The target was the damage-inducible protein CinA from Aliidiomarina, possibly a single domain of it: MTAQKIPAITDSVAKLAEQLQAKDWLLATAESCTGGGVACACTDRPGSSAWFQGSVVSYSNQVKTDVLGVADVVLEQHGAVSVECAQAMARGAQLLLQTAVAVSTTGVAGPDGGTRAKPVGMVCFGFAIGKKLYSDIQYFNGDRQQIRAQACAHALAKLSFYLSEK

The starting design was an 80-residue minibinder: DEKKEAIEILEELKAAVEEALEEDDDREYQIFLSNIKRILKRIRRRPGGSLSKFDARLVEFLVRYFENDDDDEFAELFRR

The two are predicted to dock like this:
């Protein structure tokens, strides 16, 4: 049995806009495999400047280390596609962009680059909410564009879930 | 001048975090330390002695991040 229900990305964005504005909070994103797609979905909503601060597209490891503060040892020991890297990316974006909330994506969108341990479709997520730090791993099916789209939708839906959690 | 003050503050913060890590090898402190080092490196590489408004706020923010234990109060620092 697989967890495959991902809310429509526009529904998640609408809910996030409400949740973040109710708290007067801003969102930052740190994206690797999604290439800016999470930020694009956020900014597609008119008025998003009220709750969306900005994004870092950390596609290379050098950007992850130099801009987001991902430690070299994390990349050496766990690789870029890891919950450890995803958490460091989210915290790095949160601190750099000075937001209460940040979400990160790093994964293997394919068609190449997968291994048995980290197959094509594997995406790791980091969530920084205040001082709390969460992570998640998902394995999406489909081609490169479908994997990236699912990752964007999941990141925003899961963030909304964490913001609702009691 | 502003740059020099910021570097001194960040070096003191770095030392405080390193001391905290000697007592408790906390993953959150490791990530925070990595971020302090990144920001120090960036500020040191800037020409001149002044500091951007954004970086001045960032330095103040990092100090407050370390000093605050309450997650809800921490998030309030980011409002606006």
């Amino acid at each position: 049995m697989t967890a495959q229900k991902i809310p429509a990305i526009t529904d998640s964005v609408a809910k996030l806009a409400e949740q973040l504005q109710a708290k007067d909070w801003l969102l930052a994103t740190a994206e690797s495999c999604t290439g800016g797609g999470v930020a694009c979905a956020c900014t597609d909503r008119p008025g998003s400047s009220a709750w969306f601060q900005g994004s870092v597209v950390s596609y290379s490891n050098q950007v992850k280390t130099d801009v987001l503060g991902v430690a070299d040892v994390v990349l050496e020991q766990h690789g870029a596609v890891s919950v450890e890297c995803a958490q460091a990316m989210a915290r790095g974006a949160q601190l750099l962009l000075q937001t209460a909330v940040a979400v990160s994506t790093t994964g293997v969108a394919g068609p190449d680059g997968g291994t048995r341990a980290k197959p094509v479709g594997m995406v790791c997520f980091g969530f920084a909410i205040g001082k709390k730090l969460y992570s998640d791993i998902q394995y999406f099916n489909g081609d490169r564009q479908q994997i990236r789209a699912q990752a964007c939708a999941h990141a925003l839906a899961k963030l909304s879930f964490y913001l609702s959690e009691k | 001048d502003e740059k020099k003050e910021a570097i001194e503050i960040l070096e003191e913060l770095k030392a405080a975090v390193e001391e905290a890590l000697e007592e408790d090898d906390d993953r959150e402190y490791q990530i925070f330390l990595s971020n302090i080092k990144r920001i120090l490196k960036r500020i040191r590489r800037r020409p001149g002695g002044s500091l951007s408004k954004f970086d001045a706020r960032l330095v103040e923010f990092l100090v407050r991040y370390f000093e605050n234990d309450d997650d809800d109060e921490f998030a309030e620092l980011f409002r606006r």

The site spanned the target's helical residues around V67, R91 and L95, and its loops around W25, G69, Q98 and K131. Binder helices 2, 3 and 4 lay across it. Every structure and change in binding described here was predicted by computation, not measured. Each step edited the parent sequence, meaning the best design up to that point.

## Step 1: position 38

The edit was R to L at position 38, in helix 2. The arginine lay against the target's D66 through G69 and hydrogen-bonded to the V67 backbone. The leucine variant showed better predicted binding and became the parent sequence. L38 only grazed that stretch, while the binder's L58 gained contact with the target's L95. A compact nonpolar side chain may have let the helices settle better.

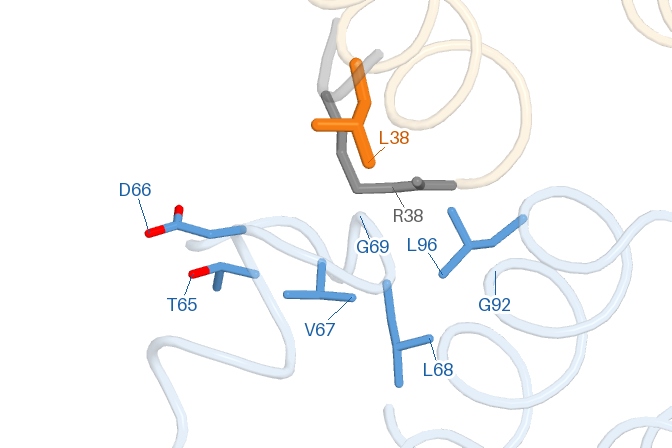
R to L at position 38 beside the target's D66 through G69, with the old side chain gray, the new one orange and target residues blue. The close-ups each come from a single predicted structure, whose polar contacts are dashed; the description keeps to bonds found in a majority of the models.

## Step 2: position 75

In helix 4, A to L at position 75 replaced an alanine touching the target's W25. The computed verdict was improved binding, and the edit was kept. Leucine reached the target's G130 as well as W25, probably filling space that a methyl group left open.

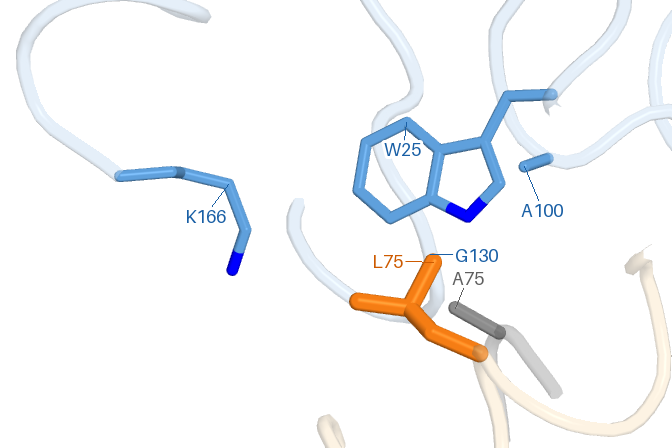
A to L at position 75, with the target's W25, A100 and G130.

## Step 3: position 74

F to Y at position 74 altered a helix 4 ring resting on the target's G130 and K131. With tyrosine in place, the binder roughly matched the parent sequence in predicted binding, so phenylalanine stayed. The ring kept the same partners, and its added hydroxyl apparently found nothing useful to do.

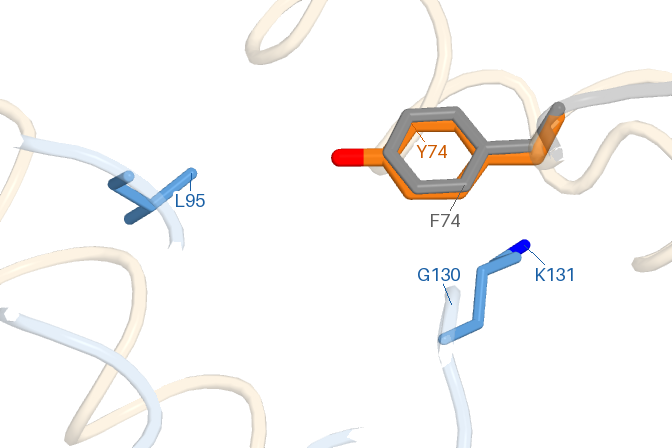
F to Y at position 74, with the target's L95, G130 and K131.

## Step 4: position 71

Next came D to S at position 71, in helix 4. The aspartate hydrogen-bonded to the target's K131 backbone and formed a salt bridge with its K166. The serine variant showed essentially unchanged predicted binding and was set aside. S71 made no lasting contact, but the binder's D70 took up a bond to the K131 backbone, perhaps compensating.

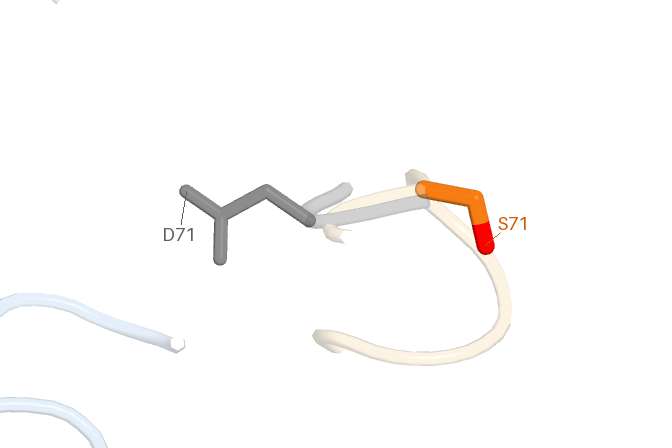
D to S at position 71, with the old binder overlaid on the new pose and no target residue near enough to draw.

## Step 5: positions 34 and 74

This step combined S to Y at position 34, in helix 2, with F to L at position 74. The serine hydrogen-bonded to the target's G69 backbone, and the phenylalanine touched its G130 and K131. The modelled verdict was little change in binding, and neither edit was kept. Y34 traded the hydrogen bond for contact with the target's A71, while L74 retained only K131. Both edits may have been neutral, or their effects may have cancelled.

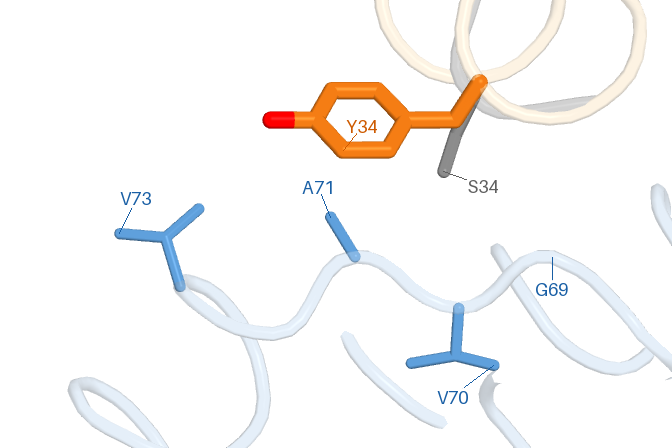
S to Y at position 34, with the target's G69, V70, A71 and V73.

## Step 6: positions 54 and 65

Helix 3 received F to W at position 54 and Y to M at position 65. F54 touched the target's Q98 and bonded to it through the backbone. Y65 lay against the target's R91 and K131, hydrogen-bonding to both. With these edits in place, the binder was predicted to outperform the parent sequence, and both were carried forward.

W54 kept the Q98 contacts and extended to the target's L97. M65 gave up the hydrogen bonds but still nestled against R91 and K131, whose long hydrocarbon stems can accommodate a nonpolar neighbour. Better packing plausibly helped, though neither edit could be credited alone.

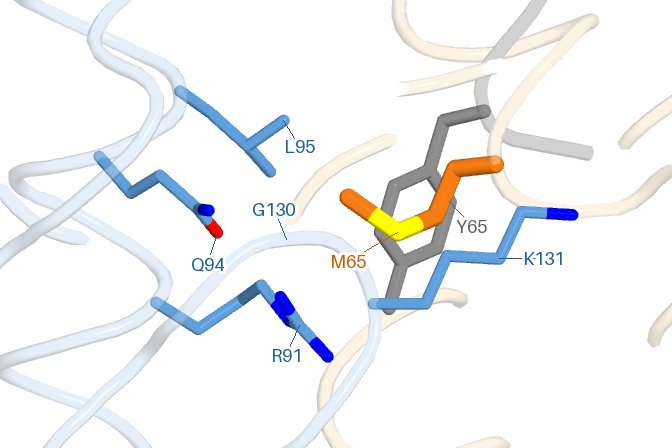
Y to M at position 65, with the target's R91, Q94, L95 and K131.

## Step 7: positions 54 and 71

The edits were W to Y at position 54 and D to Y at position 71. The tryptophan covered the target's L97 and Q98, and the aspartate bonded to its K131 backbone. The double variant showed poorer predicted binding and was dropped. Y54 lost L97 but hydrogen-bonded to the target's L96 backbone, while Y71 exchanged its bond for contact with the target's K132. Either the smaller ring at 54 or the added bulk at 71 could have been responsible.

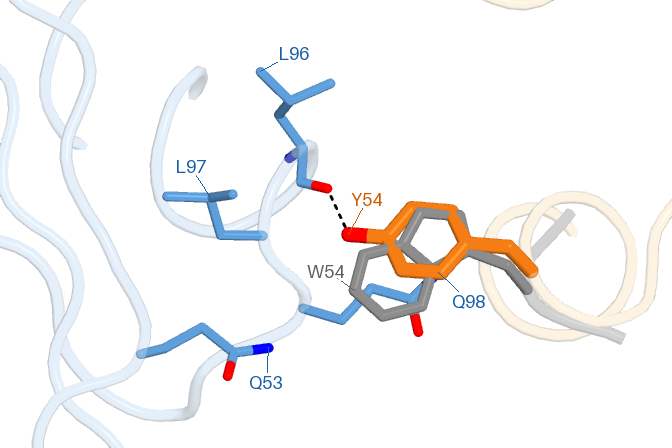
W to Y at position 54, with the target's L96, L97 and Q98.

## Step 8: position 38

L to V at position 38 shortened a side chain then touching the target's D66. The computed verdict was about the same binding, so leucine remained. Valine only brushed the target's T65, D66, V67 and G69, suggesting that a somewhat smaller branched group sufficed here.

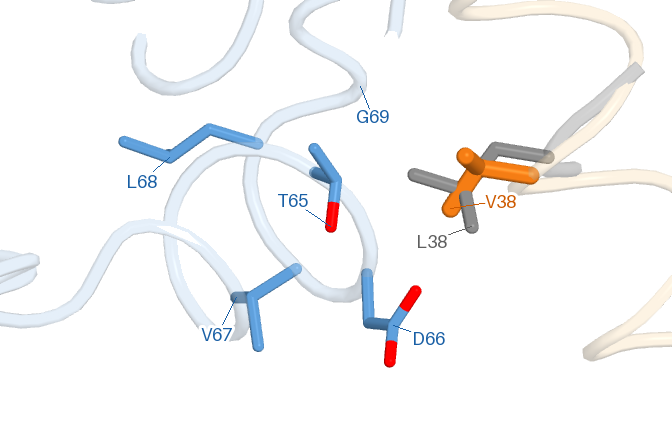
L to V at position 38, with the target's T65 through G69.

## Step 9: position 69

D to M at position 69 changed a binder loop residue whose backbone hydrogen-bonded to the target's K131. With methionine in place, the binder was predicted to roughly match the parent sequence, which was retained. The bond survived, presumably because a main-chain contact depends little on the side chain.

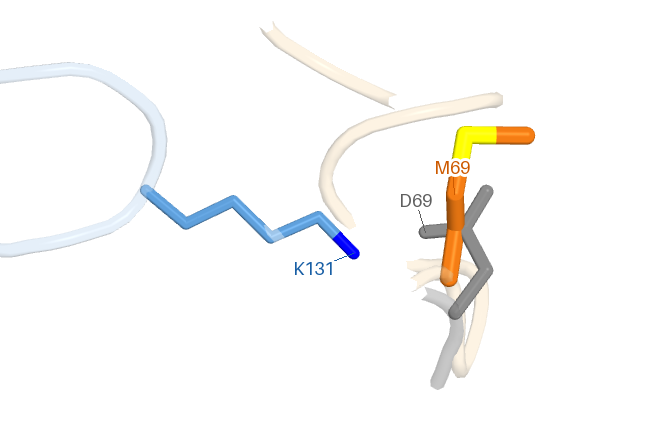
D to M at position 69, with the target's K131.

## Step 10: position 65

The edit was M to Q at position 65, where methionine lay against the target's R91 and K131. The glutamine variant showed poorer predicted binding and was discarded. Q65 made a backbone hydrogen bond to K131 but no longer packed against either residue. Since the two side chains are similar in length, the polar amide was the likely problem.

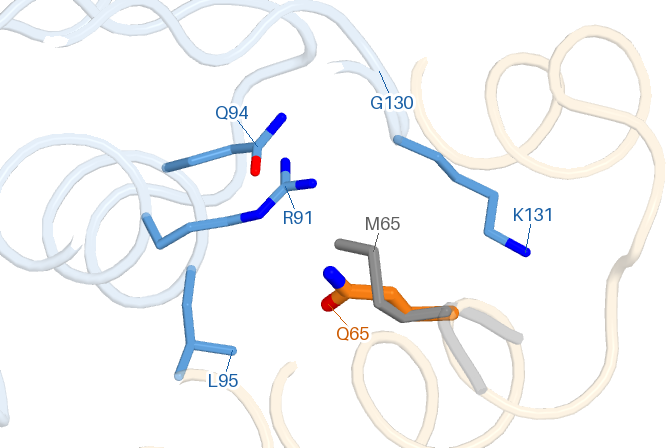
M to Q at position 65, with the target's R91, L95 and K131.

## Step 11: position 42

R to E at position 42 reversed a helix 2 charge that only skimmed the target's V67 and L96. The modelled verdict was essentially unchanged binding, and arginine stayed. Glutamate had no consistent target partner, so this position was probably too peripheral for its charge to matter.

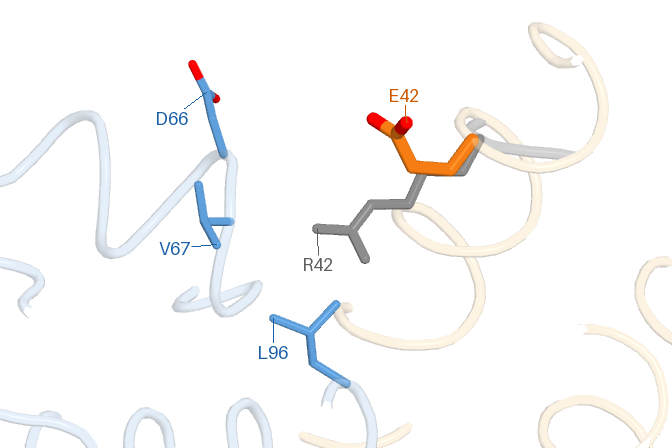
R to E at position 42, with the target's D66, V67 and L96.

## Step 12: positions 28 and 79

E to M at position 28, in helix 2, came with R to D at position 79, in the tail. The glutamate touched the target's L133, and the arginine bonded to its K23 backbone. With both in place, the binder came out about level with the parent sequence in predicted binding, and neither was adopted. M28 added contact with the target's K132, whereas D79 hardly reached its K23 and D24. Extra packing may have offset lost hydrogen bonding.

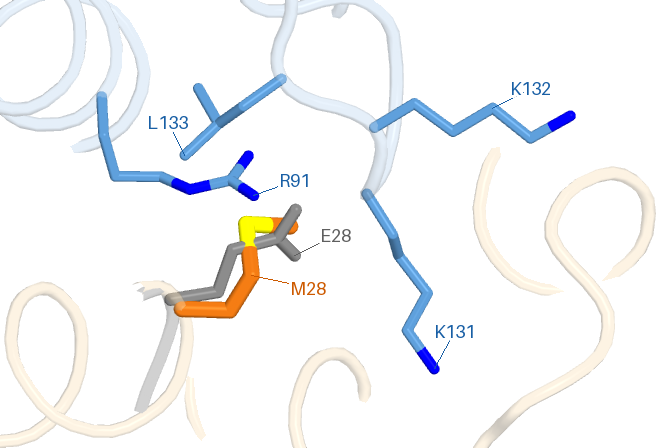
E to M at position 28, with the target's R91, K132 and L133.

## Step 13: positions 26 and 34

The edits were D to T at position 26 and S to G at position 34. The aspartate sat in a loop without stable target contact, and the serine bonded to the target's G69 backbone. This variant showed better predicted binding and became the parent sequence.

T26 stayed clear of the target, and G34 only grazed G69. However, the binder's L38 shifted from the target's D66 onto its L68 and G69, and the binder's I39 reached the target's L95. Removing the serine side chain may have let helix 2 sit closer, but a contribution from T26 could not be excluded.

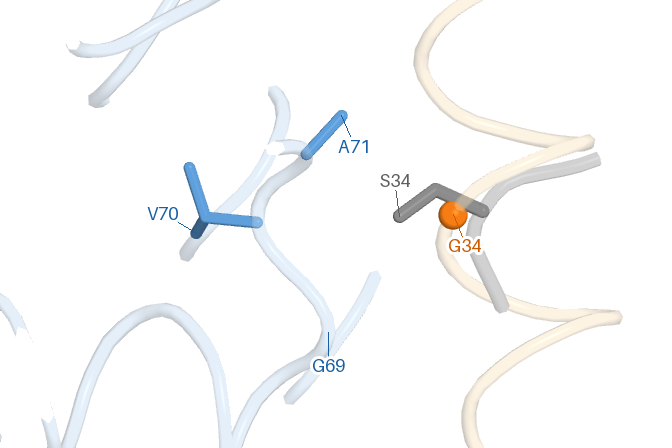
S to G at position 34, with the target's G69, V70 and A71.

## Step 14: position 61

In helix 3, F to N at position 61 replaced a ring lying on the target's Q94 and L95. The computed verdict was reduced binding, so phenylalanine was retained. Asparagine scarcely reached the target's Q98, and the binder's I39 and L58 also lost contact with L95. The ring probably supported a hydrophobic cluster that a small polar group could not sustain.

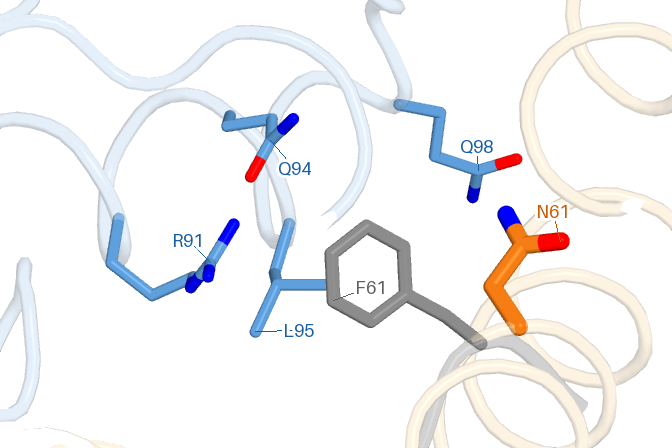
F to N at position 61, with the target's Q94, L95 and Q98.

## Step 15: position 38

L to A at position 38 trimmed a side chain now resting on the target's V67, L68 and G69. With alanine in place, the binder fell far below the parent sequence in predicted binding, and leucine stayed. A38 made only glancing contact with the target's T65 and G69, and the binder's I39 came away from the target's L95. Valine had been tolerated in an earlier parent sequence, so the position seemed to need nonpolar bulk beyond a methyl group.

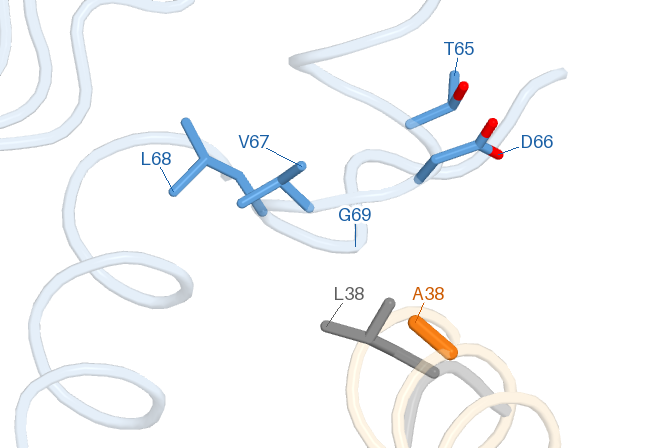
L to A at position 38, with the target's T65 through G69.

## What the predictions favored

The best design came from step 13 and carried T26, G34, L38, W54, M65 and L75: DEKKEAIEILEELKAAVEEALEEDDTREYQIFLGNIKLILKRIRRRPGGSLSKWDARLVEFLVRMFENDDDDEFLELFRR

It was predicted to bind far better than the starting design, with a confidently modelled interface.

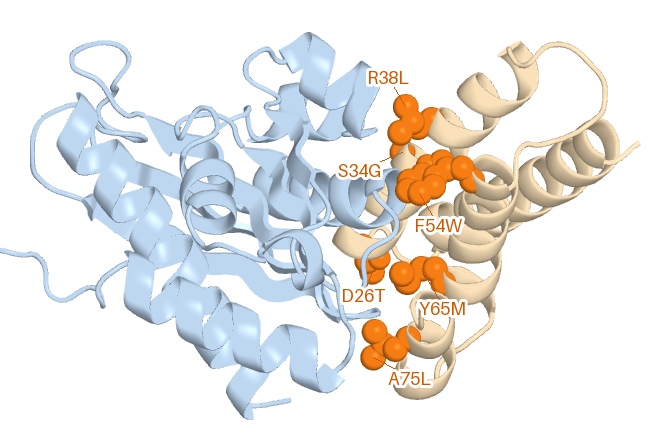
The final complex, with the target pale blue, the binder pale orange and side chains that differ from the start as orange spheres.

The predictions favored nonpolar packing around the target's L95, supplied by the binder's F61 with I39, L58 and L62. They also favored a branched hydrophobic residue at position 38 against the target's V67 through G69, methionine over glutamine at 65 between its R91 and K131, and leucine over alanine at 75 beside its W25. Tryptophan at 54, threonine at 26 and glycine at 34 belonged to the best design, but were supported only by paired edits.

Binder positions 42, 69, 71 and 74 tolerated the single edits tried, and several hydrogen bonds proved dispensable in the models. The choices to avoid were arginine and especially alanine at 38, polar amides at 61 or 65, and tyrosines at 54 and 71 together.